# Editing a nanobody against an XRE family transcriptional regulator

The target is an XRE family transcriptional regulator from Bacillaceae: MIRNRLAIVMAEKGIKSVSELQRIIDDKGLSISRRTLDKFYNNKNNNVSYDTLETLCHALDIELHELLALGK

The starting nanobody, numbered sequentially along the chain like the target: EVQLQESGGGLVQAGGSLRLSCAASGSIAPIGYAGWYRQAPGKQREVVAVILGETLKGYVDSVKGRFTISRDNAKNTVYLQMNSLKPEDTAVYYCNVIYGSGHHEDEWGKGTLVTVSS

This is the structural model for those sequences.
Amino acid sequence: MIRNRLAIVMAEKGIKSVSELQRIIDDKGLSISRRTLDKFYNNKNNNVSYDTLETLCHALDIELHELLALGK
Amino acid sequence: EVQLQESGGGLVQAGGSLRLSCAASGSIAPIGYAGWYRQAPGKQREVVAVILGETLKGYVDSVKGRFTISRDNAKNTVYLQMNSLKPEDTAVYYCNVIYGSGHHEDEWGKGTLVTVSS
């Protein structure tokens, strides 16, 4: 099972809302639609594009394994 | 003005359980963000568990599977169920909450001490 670690990563970076995350993405000149971000944030994506994963990792300055973890 | 009160700390033997509570006074807004943090003596404060909105929970790896964050909106209260406690869980635990959607000013509790003896 793939675990979505977005919430804990945001908390470790002091980011405590989706709106704040969107602002950080926008301020870095990156782009993700709010609908796509909400789906990922609410753990409702059945499919996730590589572009979405890359954008989140760049915005949060993390590696992919910090965002998504495989396991129990 | 919102004030937070942690409770539920104490002395427990390794392998035991505690349930921490963080209750607000003066707020009628739903919880938008809640987090439990801990600070052991001589260490920096670290995040332990968070809940964003209604359902998205996150845990630091060292507590995953042992701790559960939850909330009760009727009581305006956040909980941390801590099971299989280890001596390295010994710390002062703080809750951090943002109520409502507006200002993003977070509120911190004063802390509750958890001591886990071997």
């Amino acid at each position: 099972m793939i675990r979505n670690r977005l919430a804990i990563v945001m908390a470790e970076k002091g980011i405590k809302s989706v709106s704040e995350l969107q602002r950080i993405i926008d301020d870095k000149g990156l782009s993700i639609s709010r609908r796509t971000l909400d789906k990922f944030y609410n753990n409702k994506n059945n499919n996730v594009s590589y572009d979405t994963l890359e954008t989140l990792c760049h915005a949060l300055d993390i590696e992919l394994h910090e965002l998504l973890a495989l396991g129990k | 003005e919102v004030q937070l009160q942690e409770s539920g700390g104490g002395l427990v033997q390794a392998g035991g359980s505690l349930r921490l509570s963080c209750a607000a006074s003066g707020s009628i807004a739903p919880i938008g963000y809640a987090g439990w943090y801990r600070q052991a003596p001589g260490k920096q404060r670290e995040v332990v568990a968070v809940i964003l909105g209604e359902t998205l929970k996150g845990y630091v790896d060292s507590v995953k599977g042992r701790f559960t964050i939850s909330r009760d909106n009727a009581k305006n209260t956040v909980y941390l169920q801590m099971n299989s406690l280890k001596p390295e869980d010994t710390a002062v635990y703080y809750c951090n909450v943002i109520y409502g959607s507006g200002h993003h000013e977070d509120e911190w509790g004063k802390g509750t001490l958890v001591t886990v003896s071997s």

All structures and binding effects here are computed predictions, not experimental findings.

## K57->Y/G58->Y/Y59->I/I98->E

In the starting nanobody, our first reference, CDR2 residues K57, G58 and Y59 brush target A7 or I8, while I98 in CDR3 rests against target K16. In the prediction, this variant seems to hurt binding badly. No reliable pose emerges, so the start stays. A tyrosine may not fit where glycine lay beside the target helix, though any of the edits could be responsible.

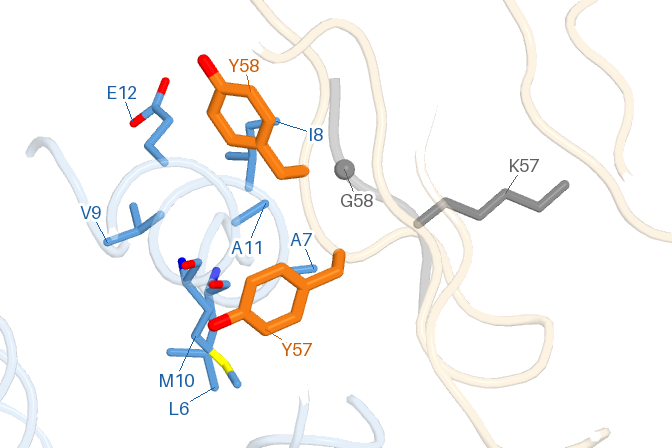
K57->Y/G58->Y overlaid on the reference pose near target A7 and I8, with old side chains gray, new ones orange and target residues blue. Here and below, any dashes link polar atoms that lie close in one sampled model; the description keeps to bonds found in a majority of the models.

## L52->Q/Y59->I/N96->D/D106->T

L52 in CDR2 sits against target A7, M10 and Y41, and Y59 grazes target I8. In CDR3, N96 hydrogen-bonds to target K16 and D106 forms a salt bridge with it. The modelled interface after these edits is plausibly far less stable. The nanobody finds no clear placement, perhaps because a greasy contact turns polar just as the lysine's partners change.

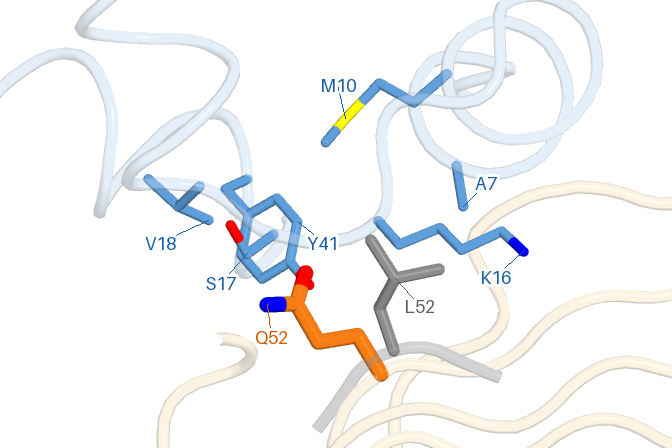
L52->Q overlaid on the reference pose near target A7, M10 and Y41.

## Y59->M/D106->F

Y59 lies at the edge of target I8, and D106 pairs with target K16. What this variant does, basically, is sharply reduce predicted binding. It has no dependable pose. Phenylalanine cannot balance the lysine's charge, which makes the lost salt bridge my first suspect, though Y59->M is not cleared.

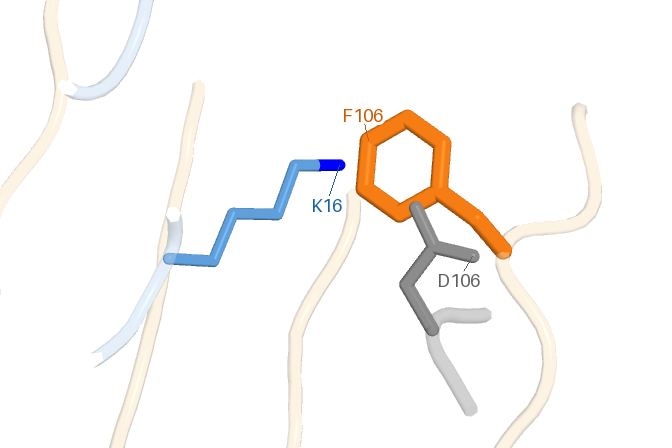
D106->F overlaid on the reference pose beside target K16.

## L52->V

This single edit shortens the leucine that meets target A7, M10 and Y41. With it, computed binding comes out much weaker than for the reference, and no convincing complex forms. Valine is still hydrophobic, but it is shorter and branches next to the backbone, so in this pose it probably cannot reach the surface that leucine covers.

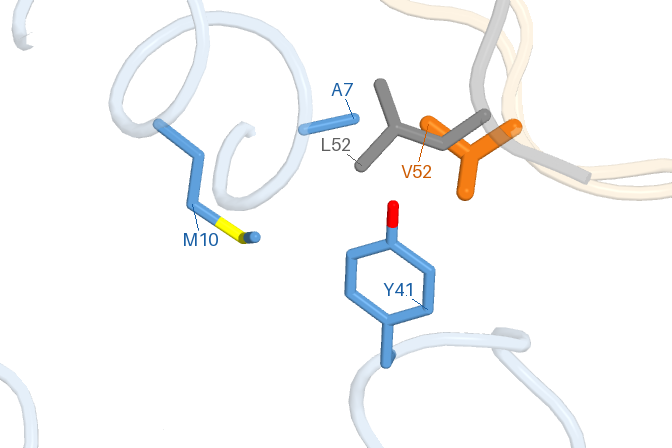
L52->V with target A7, M10 and Y41.

## Y33->H/G53->R/N96->R/D106->S

Y33 in CDR1 leans on target K16, the lysine also held by N96 and D106, and G53 in CDR2 skims target Y41. The variant appears to compromise predicted binding severely, leaving the pose unresolved. Adding an arginine near the lysine while removing its acidic partner could well cause repulsion, but the edits cannot be separated.

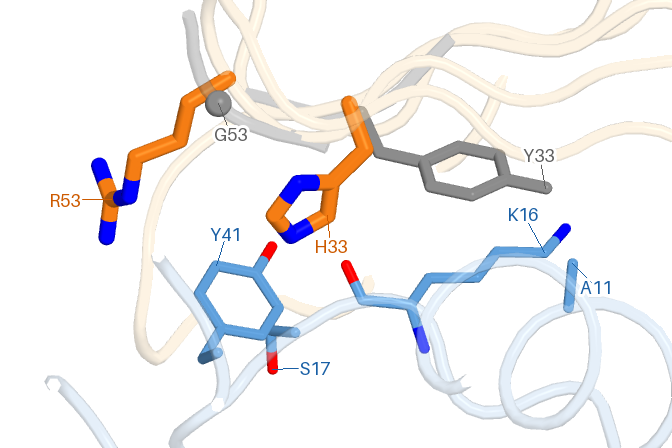
Y33->H/G53->R overlaid on the reference pose near target K16 and Y41.

## Y33->E/L56->I/K57->M/G58->N

Y33 contacts target K16, and L56 in CDR2 lies against target A7 and Y41. K57 and G58 make only glancing contact around target A7 and I8. As modelled, these edits seem to hurt binding greatly, and no pose can be trusted. Glutamate might suit a neighbouring lysine, but any gain may be outweighed by losing the ring and reshaping CDR2.

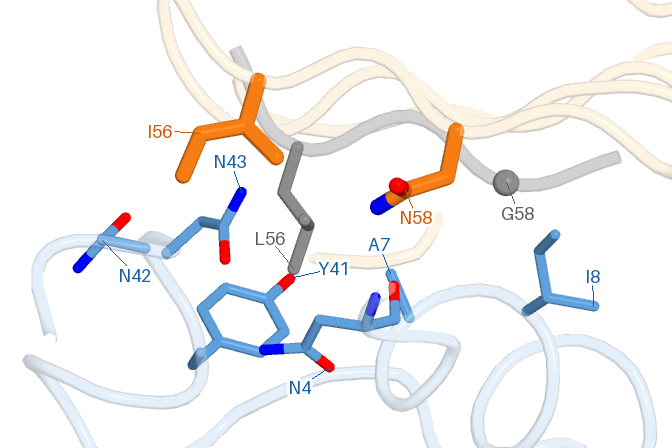
L56->I/G58->N near target A7, I8 and Y41.

## K57->L/I98->F

K57 only just reaches target A7, while I98 lies along target K16. The predicted interface after this pair is plausibly as stable as before, and the start remains the reference.

L57 is as marginal to target A7 as the lysine was. F98 only grazes target K16, and binder V50 loses its contact with target I8. Both positions apparently tolerate these hydrophobic replacements, but neither gains any packing from them.

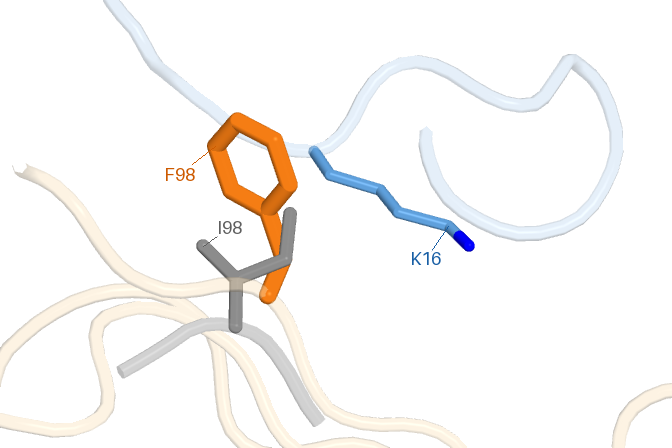
I98->F beside target K16.

## Y33->R/L52->F/G58->A/I98->V

Y33 and I98 both contact target K16, L52 covers target A7, M10 and Y41, and G58 lies lightly against target A7 and I8. The computed effect is, basically, a steep fall in binding, with no settled pose. Phenylalanine could crowd the leucine's site and valine could fall short of the lysine, but there are no contacts to test either idea.

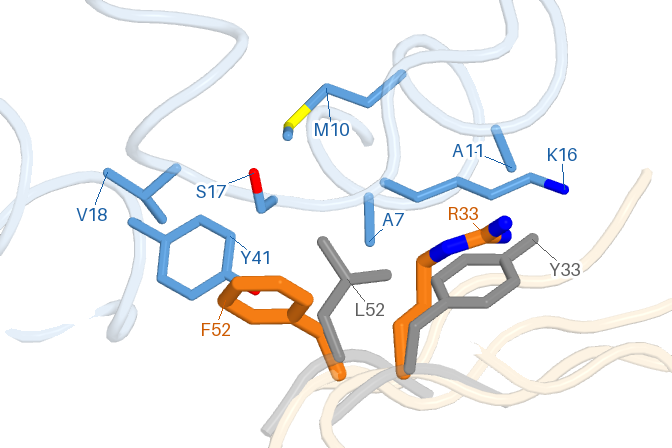
L52->F/Y33->R overlaid on the reference pose near target M10, K16 and Y41.

## L56->Y/G102->D

L56 touches target A7 and Y41, whereas G102 in CDR3 has no lasting contact with the target. With these edits, predicted binding comes out stronger than for the reference, and the variant takes its place.

Y56 gives up target A7 and keeps Y41, while binder L52 moves off target Y41 and picks up S17. D102 still makes no persistent contact. Packing one aromatic ring against another is an attractive explanation, but an indirect effect of the aspartate on CDR3 is also possible.

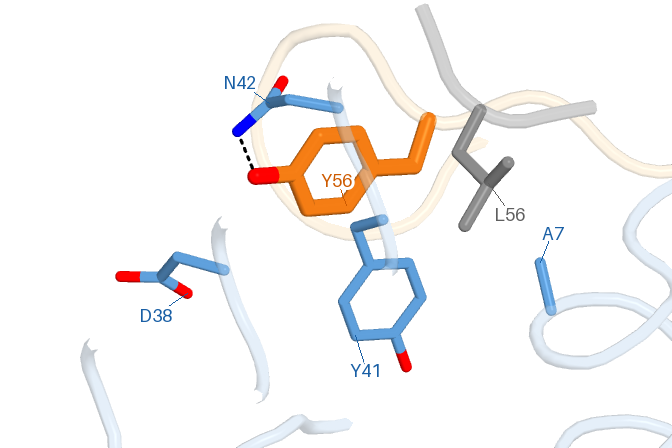
L56->Y near target A7, Y41 and N42.

## L52->E/Y56->F/Y59->P/N96->Y

L52 now lies against target A7, M10, K16 and S17. Y56 contacts target Y41, Y59 brushes target I8, and N96 hydrogen-bonds to target K16. In the model, the variant appears to compromise binding heavily, and it yields no credible complex. Burying a charge at 52 or distorting the backbone with proline could each be costly, so we learn little about the milder Y56->F.

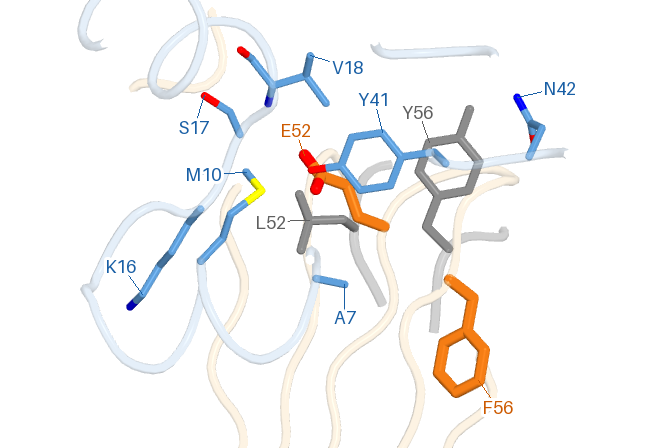
L52->E/Y56->F overlaid on the reference pose near target M10, K16 and Y41.

## Y33->F/Y56->V/G58->R/Y59->K

Y33 rests on target K16 and Y56 on target Y41, with G58 and Y59 at the fringe of target I8. This set seems to do serious harm to predicted binding, and the placement becomes uncertain. The ring at 56 is gone and long, charged side chains arrive beside a nonpolar patch, either of which might account for it.

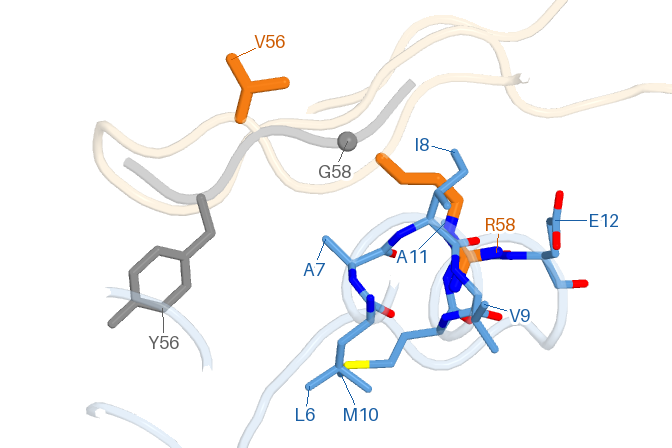
Y56->V/G58->R overlaid on the reference pose near target A7 and I8.

## L52->D/Y59->I

L52 spans target A7, M10, K16 and S17, while Y59 makes slight contact with target I8. After these edits the computed interface is plausibly much less stable, with no well-defined pose. Even with a lysine nearby, a short carboxylate is probably a poor match for alanine and methionine, although Y59->I may contribute.

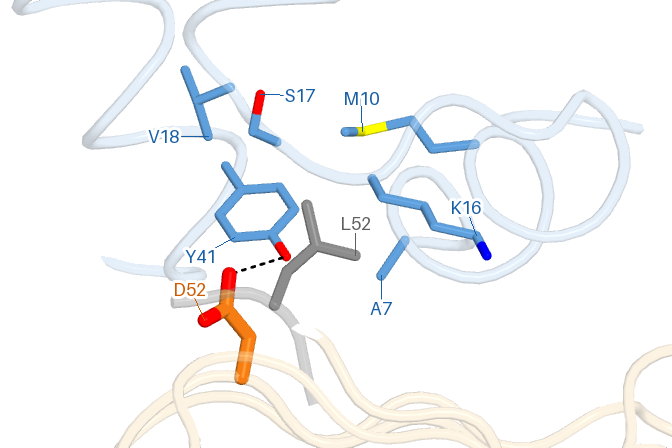
L52->D among target A7, M10, K16 and S17.

## L52->V

The valine edit returns, now in the Y56/D102 background, where L52 contacts target A7, M10, K16 and S17. What it does here is greatly reduce predicted binding. Again there is no reliable pose, which suggests that this arrangement also depends on the leucine's reach.

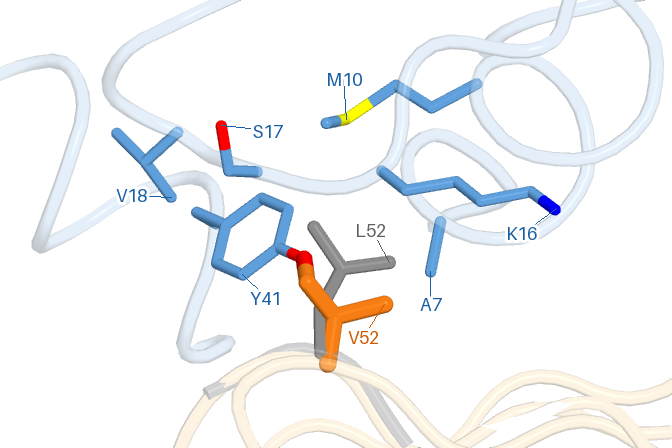
L52->V among target A7, M10, K16 and S17.

## Y33->R/G58->A/S101->E/H104->P

Y33 lies against target K16 and G58 skims target A7 and I8. In CDR3, neither S101 nor H104 holds a steady contact. With these edits, modelled binding comes out stronger than for the reference, and all are carried forward.

The pose shifts. R33 packs against target A11 and hydrogen-bonds to the backbone of target I15, while the new methyl of A58 meets target I8. E101 engages the target's S17 to S19 stretch: its backbone hydrogen-bonds to S17, and it bonds to the backbones of V18 and S19. It also packs against and hydrogen-bonds to target S19 itself, and forms a salt bridge with target R34. P104 settles against target K16, S17 and E20.

Elsewhere, binder L52 trades target M10 and S17 for Y41, Y56 hydrogen-bonds to the backbone of target N4, and target A11 passes from binder V50 to V47.

Target V18 and S19 begin a helix, where exposed backbone NH groups welcome a carboxylate, and proline may stiffen the loop that presents it. That is my preferred reading, but no edit is isolated. Y33->R and G58->A appeared earlier in a variant predicted to bind far worse, so the accompanying residues evidently matter.

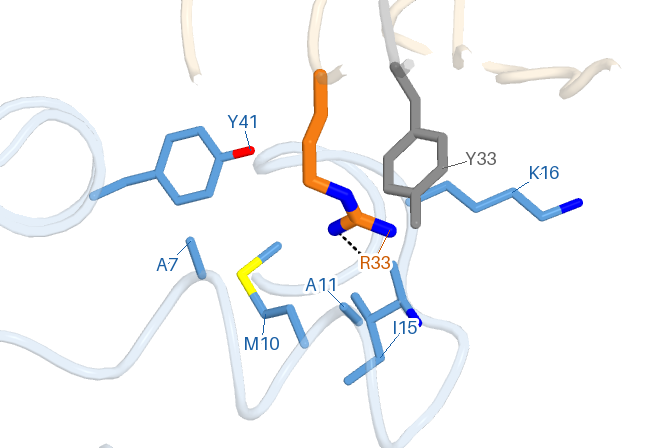
Y33->R near target A11, I15 and K16.

## D102->P

In the shifted pose, D102 hydrogen-bonds to target S19 and, through its backbone, to target R23. The edit appears to compromise predicted binding, and the aspartate is kept.

P102 only brushes target S17, S19 and R23. Its neighbour E101 also loses its bonds to target S17 and the S19 backbone, along with the R34 salt bridge. Proline has neither a carboxylate nor a backbone NH, and its ring probably bends the loop enough to pull the glutamate out of place.

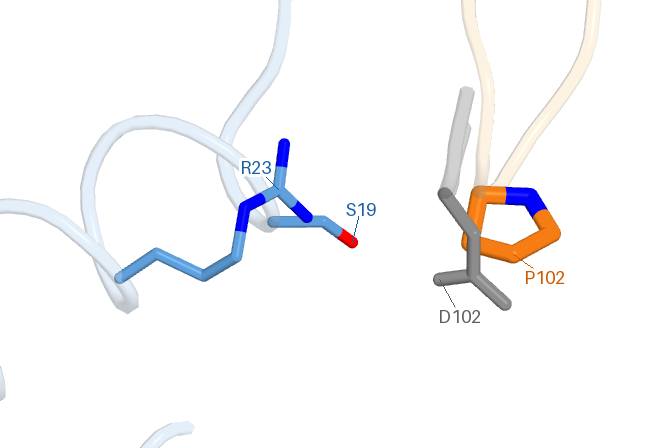
D102->P beside target S19 and R23.

## R33->K/Y59->H/I98->V/D102->N

R33 contacts target A11 and the I15 backbone, Y59 grazes target R3 and I8, I98 rests on target K16, and D102 bonds to target S19 and R23. By prediction, these edits seem to hurt binding a great deal, and no firm pose remains. They look conservative, yet losing a guanidinium group, some hydrophobic reach and a negative charge together may be too much.

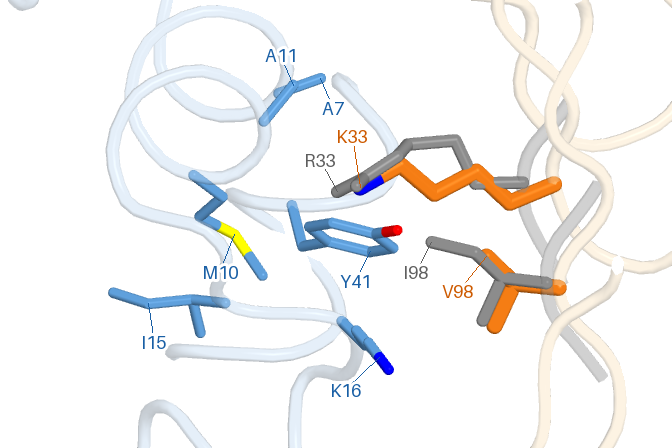
R33->K/I98->V near target A11, I15 and K16.

## D106->L

D106 both packs against target K16 and forms a salt bridge with it. The modelled interface after this edit is plausibly far less stable, and the nanobody has no clear placement. Leucine is similar in shape but uncharged, so this single change points to the carboxylate as what matters. That fits the earlier variants with threonine, phenylalanine or serine here.

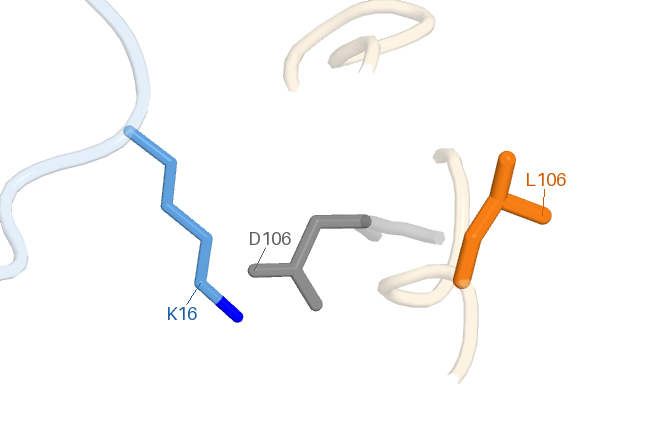
D106->L overlaid on the reference pose beside target K16.

## L52->V

Since the pose shifted, L52 has been lying against target A7 and Y41, clear of M10. What the valine edit does this time is boost predicted binding, and the variant becomes the reference.

V52 leaves target A7 and packs against Y41 and N42. The same edit was predicted to be very damaging in both earlier backgrounds. Plausibly CDR3 now anchors the complex well enough to make the leucine's reach unnecessary, and a compact side chain better fits the new position.

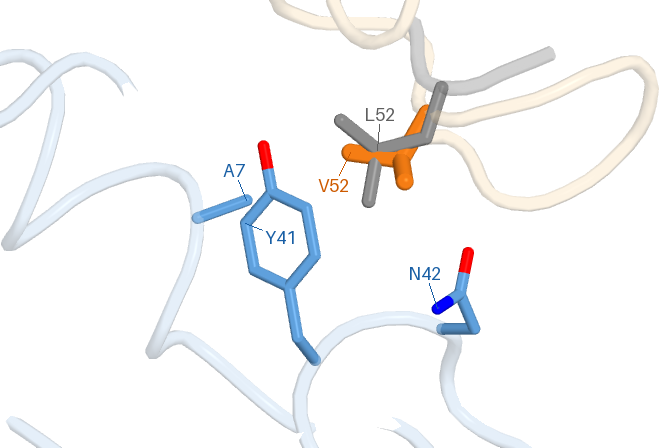
L52->V with target A7, Y41 and N42.

## What the target wants from a binder

The best design overall is this last variant: EVQLQESGGGLVQAGGSLRLSCAASGSIAPIGRAGWYRQAPGKQREVVAVIVGETYKAYVDSVKGRFTISRDNAKNTVYLQMNSLKPEDTAVYYCNVIYGEDHPEDEWGKGTLVTVSS

It carries Y33->R/L52->V/L56->Y/G58->A/S101->E/G102->D/H104->P. Its predicted binding is far better than that of the start, though confidence in the modelled interface is only moderate.

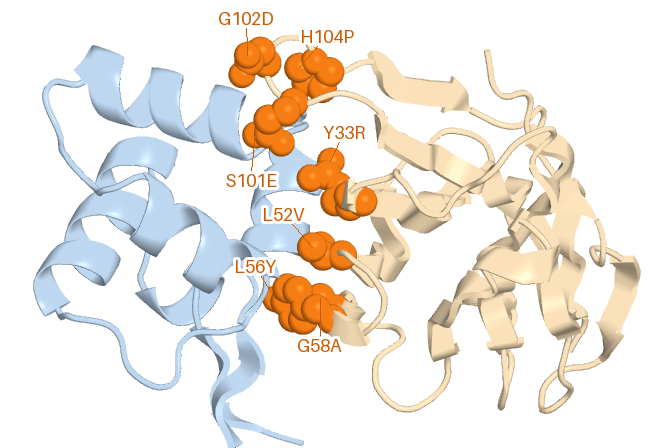
The final complex, with the target pale blue, the binder pale orange and side chains that differ from the start as orange spheres.

The predictions favor an acidic CDR3. Binder D106 pairs with target K16, which binder I98 and P104 also pack against. Binder E101 and D102 supply carboxylates and backbone hydrogen bonds around target S17 to S19, R23 and R34. Single edits support the aspartates at 102 and 106, whereas E101 and P104 were introduced only as part of a group.

Along the target's A7, I8 and A11 helix face, the models favor small or medium nonpolar side chains, here binder V47, V50, A58 and V60, with R33 reaching the target I15 backbone. Around target Y41 to N43 and N4, they favor a hydrophobic residue at binder 52 and a tyrosine at 56. The preferred size at 52 depends on the pose: leucine before the shift, valine after it. At the rim, binder D61 pairs with target R3, offset by the like charge of binder K64 nearby, and neither was varied.

The predictions argue against removing the charge at 106 or putting proline at 102. Polar residues at 52, side chains larger than alanine at 58 and replacements of Y59 also accompanied large predicted losses, but only alongside other edits, so those warnings are less certain.